# Shaping an antibody against pyridoxamine 5'-phosphate oxidase

The target is pyridoxamine 5'-phosphate oxidase from Nocardioides, possibly a single domain of it: MSIPVDVADLPAAVAGFEQAFLLTTPRNGERAGRVKAVSVAPVVEGGRVRLPGPGRGTVLNVQDNPEATLLFAPTDPAAHSLLVDGRAEVDGDDVVLVATSAVLHRSHA

The starting antibody Fv, with its heavy (H:) and light (L:) chains each numbered sequentially, is: VH: EVQLQQSGPELVKPGASVKVSCKASGYTFTDSTMYWVKQNHGESLEWIAYIIVRDDDAFYNQKFQGKATVTLDKSSSTAFMHLNSLTSEDSAVYYCARLSMGTFFWGQGTLVTVSA VL: QAVVTQESALTTSPGETVTLTCRSSTGDEAALQLPNWVQEKPDHLFSGLIGVFNYRMPGVPARFSGSLTGDKAVLTITGAQTEDEAIYFCALYDDDDLVFGGGTKLTVL

Structure prediction before any mutation:
């Protein structure tokens, strides 16, 4: 089951997580449909999440396809992940994710 | 300030339908999820459905599948729950509840009484 | 289907610390079921108190706190006040369900 999390609650929701990954997927070119996952150190600014220097391949993916997902991974593998969907923008070497939805998700055992 | 204003009490006959409204204010309606909850006479609570407003995507407790239908009017920031084929078992107080951090901001409740 | 168990009634006095407990019939660790707490005052006045991850909702007095111990969620009222007389529901997210406990009637004498 996924528990919805309001975008406005993201600062509170992310507080317990120590790991995050930005997932981007190009729509065009020879790598179309290939997910790129990179470790990031998010800075949450309300409904906007700044992702400093996620790498050139990620920036190129965002320029091609601004739809992206930020995954907050739990340290306990049995606990919930937080998945944040949004539209990404490039700001120099950084990516800024404008969040549109979020869910807490746990594998069913 | 988050406020959820529900429509007034309903007294209806068995077999009838009712539509409960929930007008939201004080937050961005489209960024939220609305739950509907039943409070039985014995004070027990059960979730009925929730709707993810941005996507107009509704999810139902299996117990209420076919009984309840939830809908939205985004232009008026209003959520609706329709209950059909009412029986005395449906007599309860019904709440809309905006999800926040896994708990809720609650409406004032709507009493539905099904009486022969 | 899971059953959420709470004390049916507790009595305390102003200034005392009282604890309310909540657990699932499944025996799962409370952290994995994302417990949350709701207060019902007279005339069906419901308020969310403690969200997932023991988050205290805005406007809730600091005397209310949530904690987790193995298979139990705990609501603590440190220095109970007469206006804290209410019914307190615990709710757990279990698979496809949000399951409410039967509520604890707290009397403050």
């Amino acid at each position: 089951m996924s528990i919805p999390v309001d975008v406005a609650d993201l600062p509170a929701a992310v507080a317990g997580f120590e790991q995050a990954f930005l997932l981007t997927t190009p729509r065009n070119g020879e790598r179309a449909g290939r997910v790129k996952a990179v470790s990031v150190a998010p800075v949450v600014e309300g409904g906007r999440v700044r992702l400093p220097g996620p790498g050139r391949g990620t920036v190129l993916n965002v320029q091609d396809n601004p739809e992206a997902t930020l995954l907050f991974a739990p340290t306990d593998p049995a606990a919930h992940s937080l998945l944040v969907d949004g539209r990404a923008e490039v700001d120099g070497d950084d990516v800024v994710l404008v969040a549109t939805s979020a869910v807490l998700h746990r594998s069913h055992a | 300030e988050v406020q959820l204003q529900q429509s007034g009490p309903e007294l209806v006959k068995p077999g009838a339908s009712v539509k409960v409204s929930c007008k939201a204010s004080g937050y961005t309606f489209t960024d939220s999820t609305m739950y509907w909850v039943k409070q039985n006479h014995g004070e027990s609570l059960e979730w009925i459905a929730y709707i993810i407003v941005r996507d107009d995507d509704a999810f139902y407790n299996q117990k209420f599948q076919g009984k309840a239908t939830v809908t939205l009017d985004k232009s008026s920031s209003t959520a609706f729950m329709h209950l059909n084929s009412l029986t005395s078992e449906d007599s309860a107080v019904y709440y809309c509840a905006r999800l926040s951090m896994g708990t809720f901001f609650w409406g004032q409740g709507t009493l539905v009484t099904v009486s022969a | 289907q899971a059953v959420v168990t709470q004390e049916s009634a507790l009595t305390t006095s102003p200034g005392e610390t009282v604890t309310l407990t909540c657990r699932s019939s499944t025996g799962d660790e409370a952290a994995l079921q994302l417990p949350n707490w709701v207060q019902e005052k007279p005339d069906h006045l419901f308020s969310g108190l403690i969200g997932v991850f023991n988050y205290r909702m805005p406007g809730v007095p600091a005397r209310f706190s949530g904690s987790l111990t193995g298979d139990k969620a705990v609501l603590t009222i440190t220095g109970a006040q007469t206006e804290d007389e209410a019914i307190y529901f615990c709710a757990l997210y279990d698979d496809d369900d949000l399951v409410f406990g039967g509520g604890t009637k707290l009397t403050v004498l």

Every structure and every effect on binding described here comes from computation, not from experiment.

## 1. What follows from H:isoleucine 52 to valine with L:glutamine 33 to arginine?

The pair comes out ahead of the start in the prediction and becomes the current lead. In CDR-H2, the shorter H:Val52 gives up contact with the target's Pro4, while position 33 in CDR-L1 has no lasting target contact before or after. L:Asp95 also stops packing against the target's His108. These contacts do not explain the gain, and neither replacement can be credited alone.

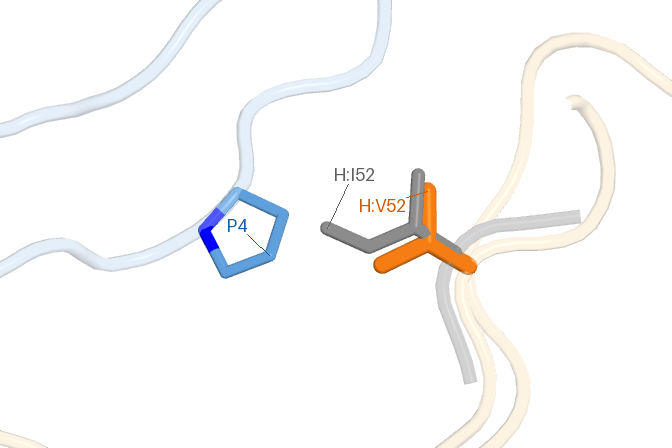
H:isoleucine 52 to valine near Pro4, with the old side chain gray, the new one orange and target residues blue. Here and below, any dashes link polar atoms that lie close in one sampled model; the text counts only contacts that most of the models share.

## 2. How does H:threonine 103 to arginine fare?

It comes out behind the current lead in the prediction. Threonine at this CDR-H3 position has no stable target contact, whereas arginine forms a salt bridge with the target's Asp9. The loop gains contacts with target Val5 and Asp6, but H:Leu99 leaves Pro4, and H:Met101 loses Ala12 and its backbone hydrogen bond to Asp9. The rearrangement probably costs more than the charge pair returns.

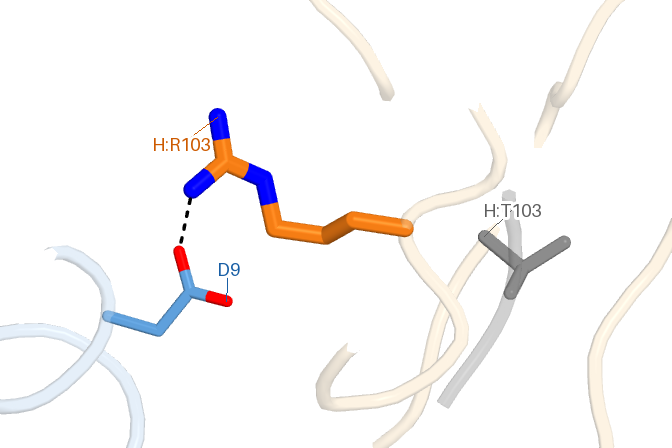
H:threonine 103 to arginine beside target Asp9, with the old binder superimposed on the new pose.

## 3. What happens with L:aspartate 95 to histidine?

The prediction puts it behind. In CDR-L3, aspartate touches the target's Met1 and hydrogen-bonds to its His108; histidine keeps only the Met1 contact. CDR-L1 gains salt bridges to target Asp76 and Arg106, though packing on Pro4 and Ala78 is lost. A carboxylate may simply be the better partner for His108.

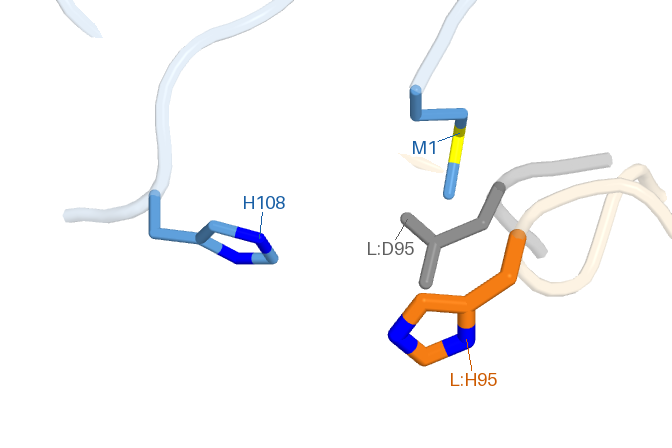
L:aspartate 95 to histidine, with target Met1 and His108.

## 4. What does L:tyrosine 93 to arginine do?

This replacement comes out far behind in the prediction. The CDR-L3 tyrosine rests against the target's Ile3, and with arginine the complex can no longer be modelled reliably. A flexible, charged side chain is presumably a poor substitute for a ring beside this hydrophobic residue.

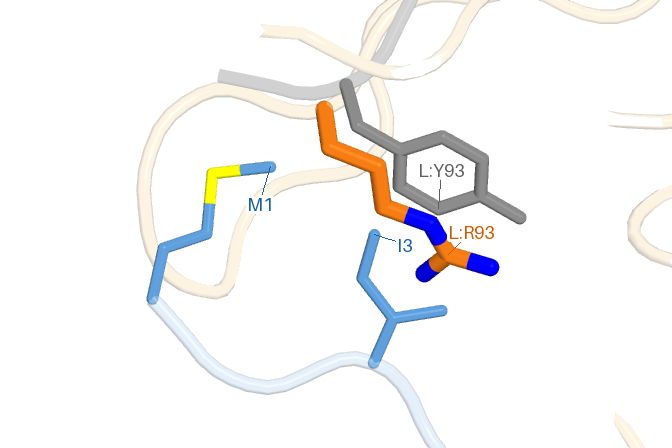
L:tyrosine 93 to arginine, with target Met1 and Ile3.

## 5. How about H:arginine 54 to tyrosine with H:methionine 101 to valine?

Together they fall far behind in the prediction. In CDR-H2, tyrosine loses the arginine's hydrogen bond to the backbone of target Thr100. In CDR-H3, valine keeps the contacts with target Asp9 and Ala12 but no longer reaches Ala13. Either loss could matter, and new light-chain bonds to target Ser2 and Arg106 do not compensate.

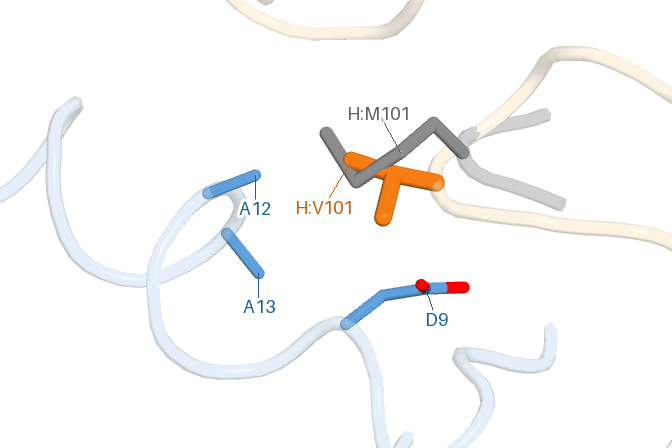
H:methionine 101 to valine, with target Asp9, Ala12 and Ala13.

## 6. Where do H:tyrosine 50 to lysine and L:aspartate 95 to serine leave the design?

It comes out behind in the prediction. The CDR-H2 tyrosine lies against the target's Pro4, while lysine only grazes Met1 and Ser2, and H:Thr33 loses Pro4 too. Serine merely brushes Met1 and makes no bond to His108. Both sites lose contact, so the cost cannot be assigned to one.

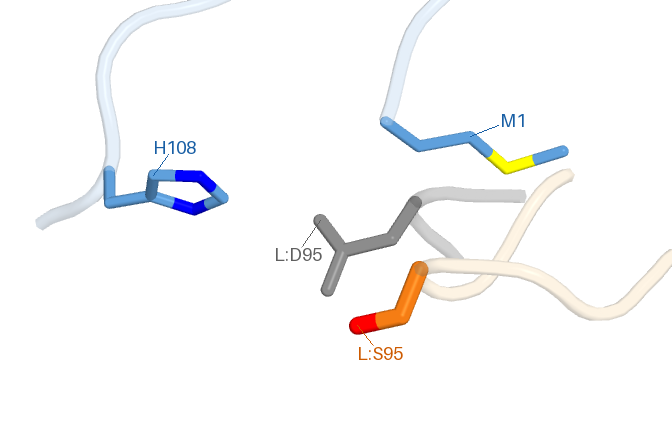
L:aspartate 95 to serine, with target Met1 and His108.

## 7. What comes of H:arginine 54 to serine with L:leucine 34 to isoleucine?

The prediction leaves this pair far behind, with no dependable binding arrangement. In the current lead, the arginine bonds to the backbone of target Thr100, and the CDR-L1 leucine sits against target Ile3 and His80. Serine is much shorter and isoleucine branches nearer the backbone, so either might spoil the fit.

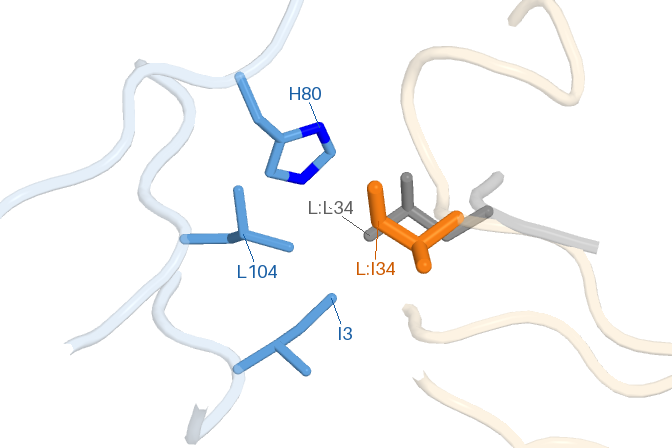
L:leucine 34 to isoleucine, with target Ile3, His80 and Leu104.

## 8. What is the effect of H:threonine 33 to isoleucine with H:methionine 101 to asparagine?

The design comes out behind in the prediction. Isoleucine in CDR-H1 preserves the contact with target Pro4. Asparagine keeps the backbone hydrogen bond to target Asp9 but loses methionine's packing along Asp9, Ala12 and Ala13. The binder shifts, gaining CDR-L1 salt bridges while H:Ser100 releases Asp9. A short polar side chain plausibly suits the helix's alanines less well, though it is not tested alone.

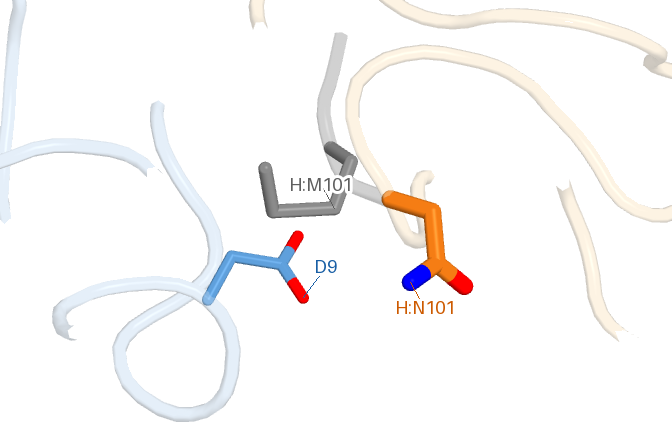
H:methionine 101 to asparagine beside target Asp9, with the old binder superimposed on the new pose.

## 9. How do L:tyrosine 55 to glycine and L:tyrosine 93 to arginine perform?

They land far behind in the prediction, and no trustworthy complex emerges. The replacements remove the CDR-L2 ring against target Ala12 and the CDR-L3 ring against target Ile3. Since L:Arg93 does this much alone in trial 4, the glycine's effect remains unknown.

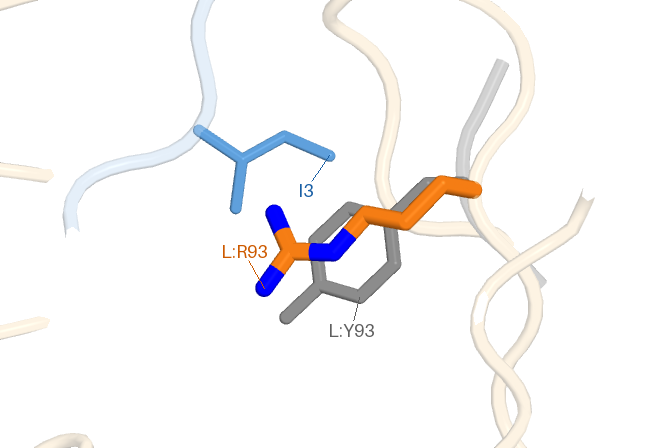
L:tyrosine 93 to arginine, with target Ile3.

## 10. What about H:serine 32 to isoleucine with L:aspartate 95 to tryptophan?

This combination comes out far behind in the prediction. Position 32 in CDR-H1 only skims the target's Asp6 either way. Tryptophan spreads across target Met1, Arg106, Ser107 and His108, but the hydrogen bond to His108 disappears. Broader contact and new CDR-L1 salt bridges do not ensure a better design, and either replacement may carry the cost.

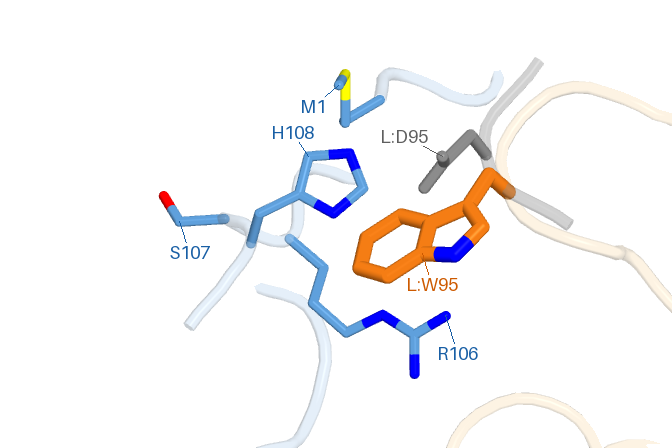
L:aspartate 95 to tryptophan, with target Met1, Arg106, Ser107 and His108.

## 11. What follows from L:tyrosine 93 to tryptophan with L:leucine 98 to isoleucine?

The prediction places the pair ahead, making it the current lead. Tryptophan lies against the target's Ile3 as tyrosine does, while position 98, also in CDR-L3, has no persistent target contact in either form. The larger ring may cover Ile3 better, which fits arginine's poor showing here, but an indirect contribution from L:Ile98 is also possible.

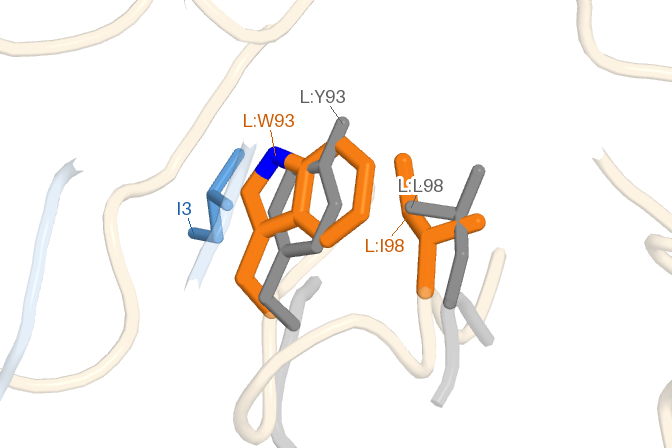
L:tyrosine 93 to tryptophan and L:leucine 98 to isoleucine, with target Ile3.

## 12. How does H:threonine 103 to arginine fare in this new setting?

It comes out far behind in the prediction. Arginine again adds a salt bridge to target Asp9, and H:Leu99 again loses target Pro4; L:Leu32 also leaves Ala79. The repetition suggests that reaching Asp9 from here disturbs more useful packing.

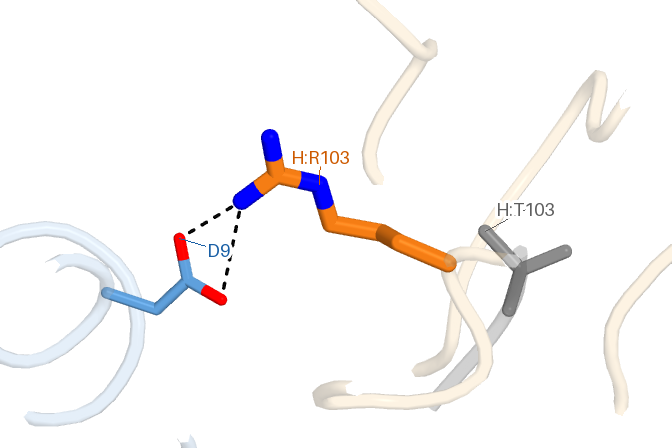
H:threonine 103 to arginine, with target Asp9.

## 13. What does H:serine 100 to phenylalanine do?

In the prediction it drops far behind, and the binder's placement becomes uncertain. This CDR-H3 serine hydrogen-bonds to the target's Asp9. Phenylalanine has no hydroxyl to offer and may also be too bulky beside the helix.

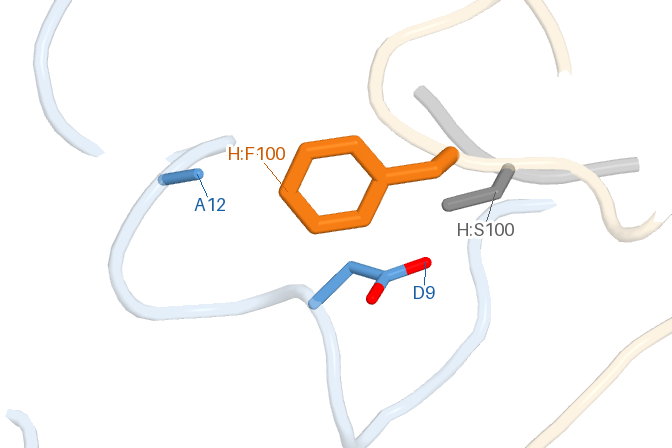
H:serine 100 to phenylalanine, with target Asp9 and Ala12.

## 14. What happens with H:threonine 28 to aspartate?

It comes out ahead in the prediction and is carried forward as the current lead. Neither residue at this CDR-H1 position holds a contact with the target. Nearby H:Asp31, however, now settles against target Asp6 and Val7 and hydrogen-bonds to the Val7 backbone. The benefit appears indirect, perhaps through a repositioned loop.

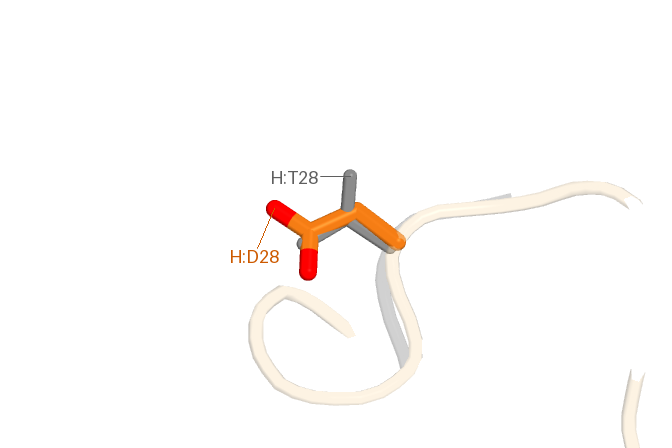
H:threonine 28 to aspartate, with no target residue near enough to draw.

## 15. How about L:aspartate 96 to tyrosine?

The prediction ranks it far behind. This CDR-L3 aspartate touches the target's Met1, and their backbones share a hydrogen bond. Tyrosine instead rests on target Ser2 and Pro4, and H:Asp31 loses its hold on Asp6 and Val7. The ring may displace the target's N-terminal segment.

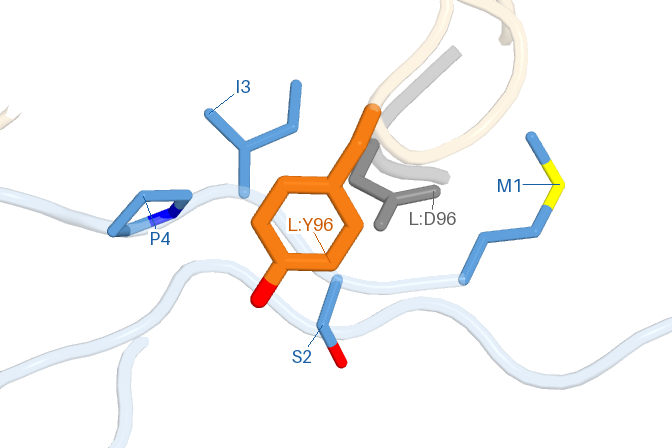
L:aspartate 96 to tyrosine, with target Met1, Ser2, Ile3 and Pro4.

## 16. Where does L:aspartate 95 to glycine leave the design?

It comes out behind in the prediction. Glycine gives up the bond to target His108 and only brushes Met1 and Ile3. H:Phe59 loses Met1, and L:Asp96 loses its backbone bond to it. Every replacement tried at position 95 drops the His108 bond, suggesting that this interaction matters.

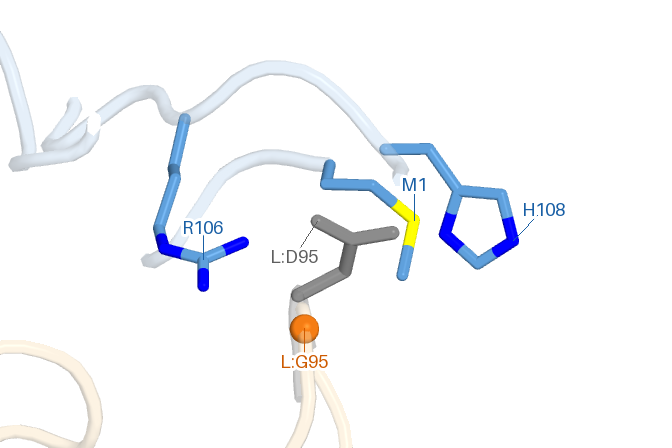
L:aspartate 95 to glycine, with target Met1, Arg106 and His108.

## 17. What is the effect of H:serine 32 to alanine?

The design finishes far behind in the prediction. Both residues make only marginal contact with the target's Asp6, but neighboring H:Asp31 loses its packing on Asp6 and its bond to the Val7 backbone. The serine hydroxyl may help shape CDR-H1, which would also fit the result with isoleucine in trial 10.

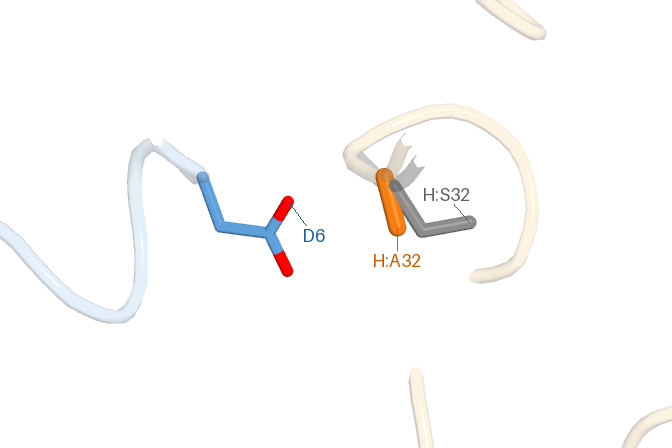
H:serine 32 to alanine, with target Asp6.

## 18. What comes of H:phenylalanine 59 to valine with L:valine 52 to tyrosine?

The pair comes out far behind in the prediction. In CDR-H2, valine loses the ring's contact with target Met1, and L:Asp96 trades its Met1 backbone bond for one to Ser2. In CDR-L2, tyrosine meets target Leu104 more fully than valine does, but L:Phe53 loses that contact. The new ring seems only to displace its neighbor, though either replacement could be responsible.

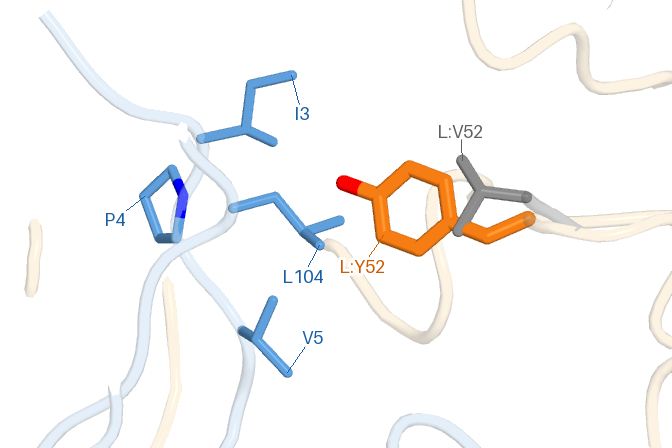
L:valine 52 to tyrosine, with target Ile3, Pro4, Val5 and Leu104.

## What does this target want from a binder?

The best design is the lead from trial 14, which comes out far ahead of the start in the prediction and has a confidently modelled interface. It carries H:Asp28, H:Val52, L:Arg33, L:Trp93 and L:Ile98: VH: EVQLQQSGPELVKPGASVKVSCKASGYDFTDSTMYWVKQNHGESLEWIAYIVVRDDDAFYNQKFQGKATVTLDKSSSTAFMHLNSLTSEDSAVYYCARLSMGTFFWGQGTLVTVSA VL: QAVVTQESALTTSPGETVTLTCRSSTGDEAALRLPNWVQEKPDHLFSGLIGVFNYRMPGVPARFSGSLTGDKAVLTITGAQTEDEAIYFCALWDDDDIVFGGGTKLTVL

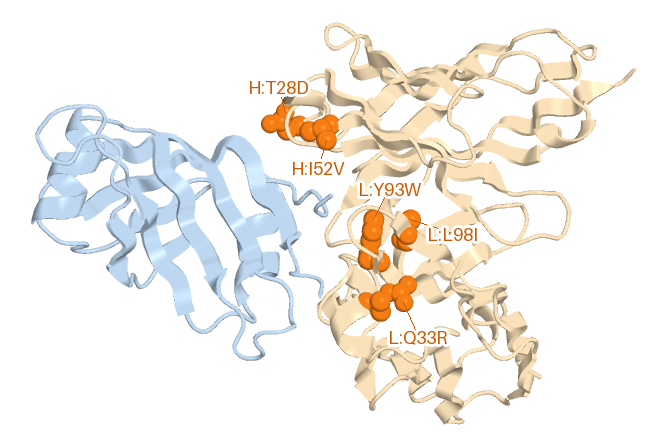
The final complex, with the target pale blue, the binder pale orange and side chains that differ from the start as orange spheres.

The predictions favor a close fit around the target's N-terminal segment: an aromatic ring on Ile3 (L:Trp93), packing on Pro4 (H:Thr33 and H:Leu99), and H:Phe59 and L:Asp96 against Met1. At the target's Asp9 helix, they favor a small hydrogen-bond donor, H:Ser100, beside a long nonpolar side chain, H:Met101, that reaches Ala12 and Ala13. Aspartate is preferred at L:95 for target His108, and H:Asp28 and H:Ser32 appear to help H:Asp31 reach the target backbone at Val7 and Ala8.

The modelled interface also uses arginines, H:Arg98 for target Asp6 and H:Arg54 for the Thr100 backbone. L:Leu32, L:Leu34, L:Phe53 and L:Tyr55 supply packing on target Ala78, His80, Leu104 and Ala12, respectively, though none of these binder positions is tested alone.

The predictions disfavor arginine at L:93 or H:103, bulky rings at H:100 or L:96, and loss of the H:32 hydroxyl. Added salt bridges or broader contact do not pay off in these trials when existing packing and hydrogen bonds are given up for them.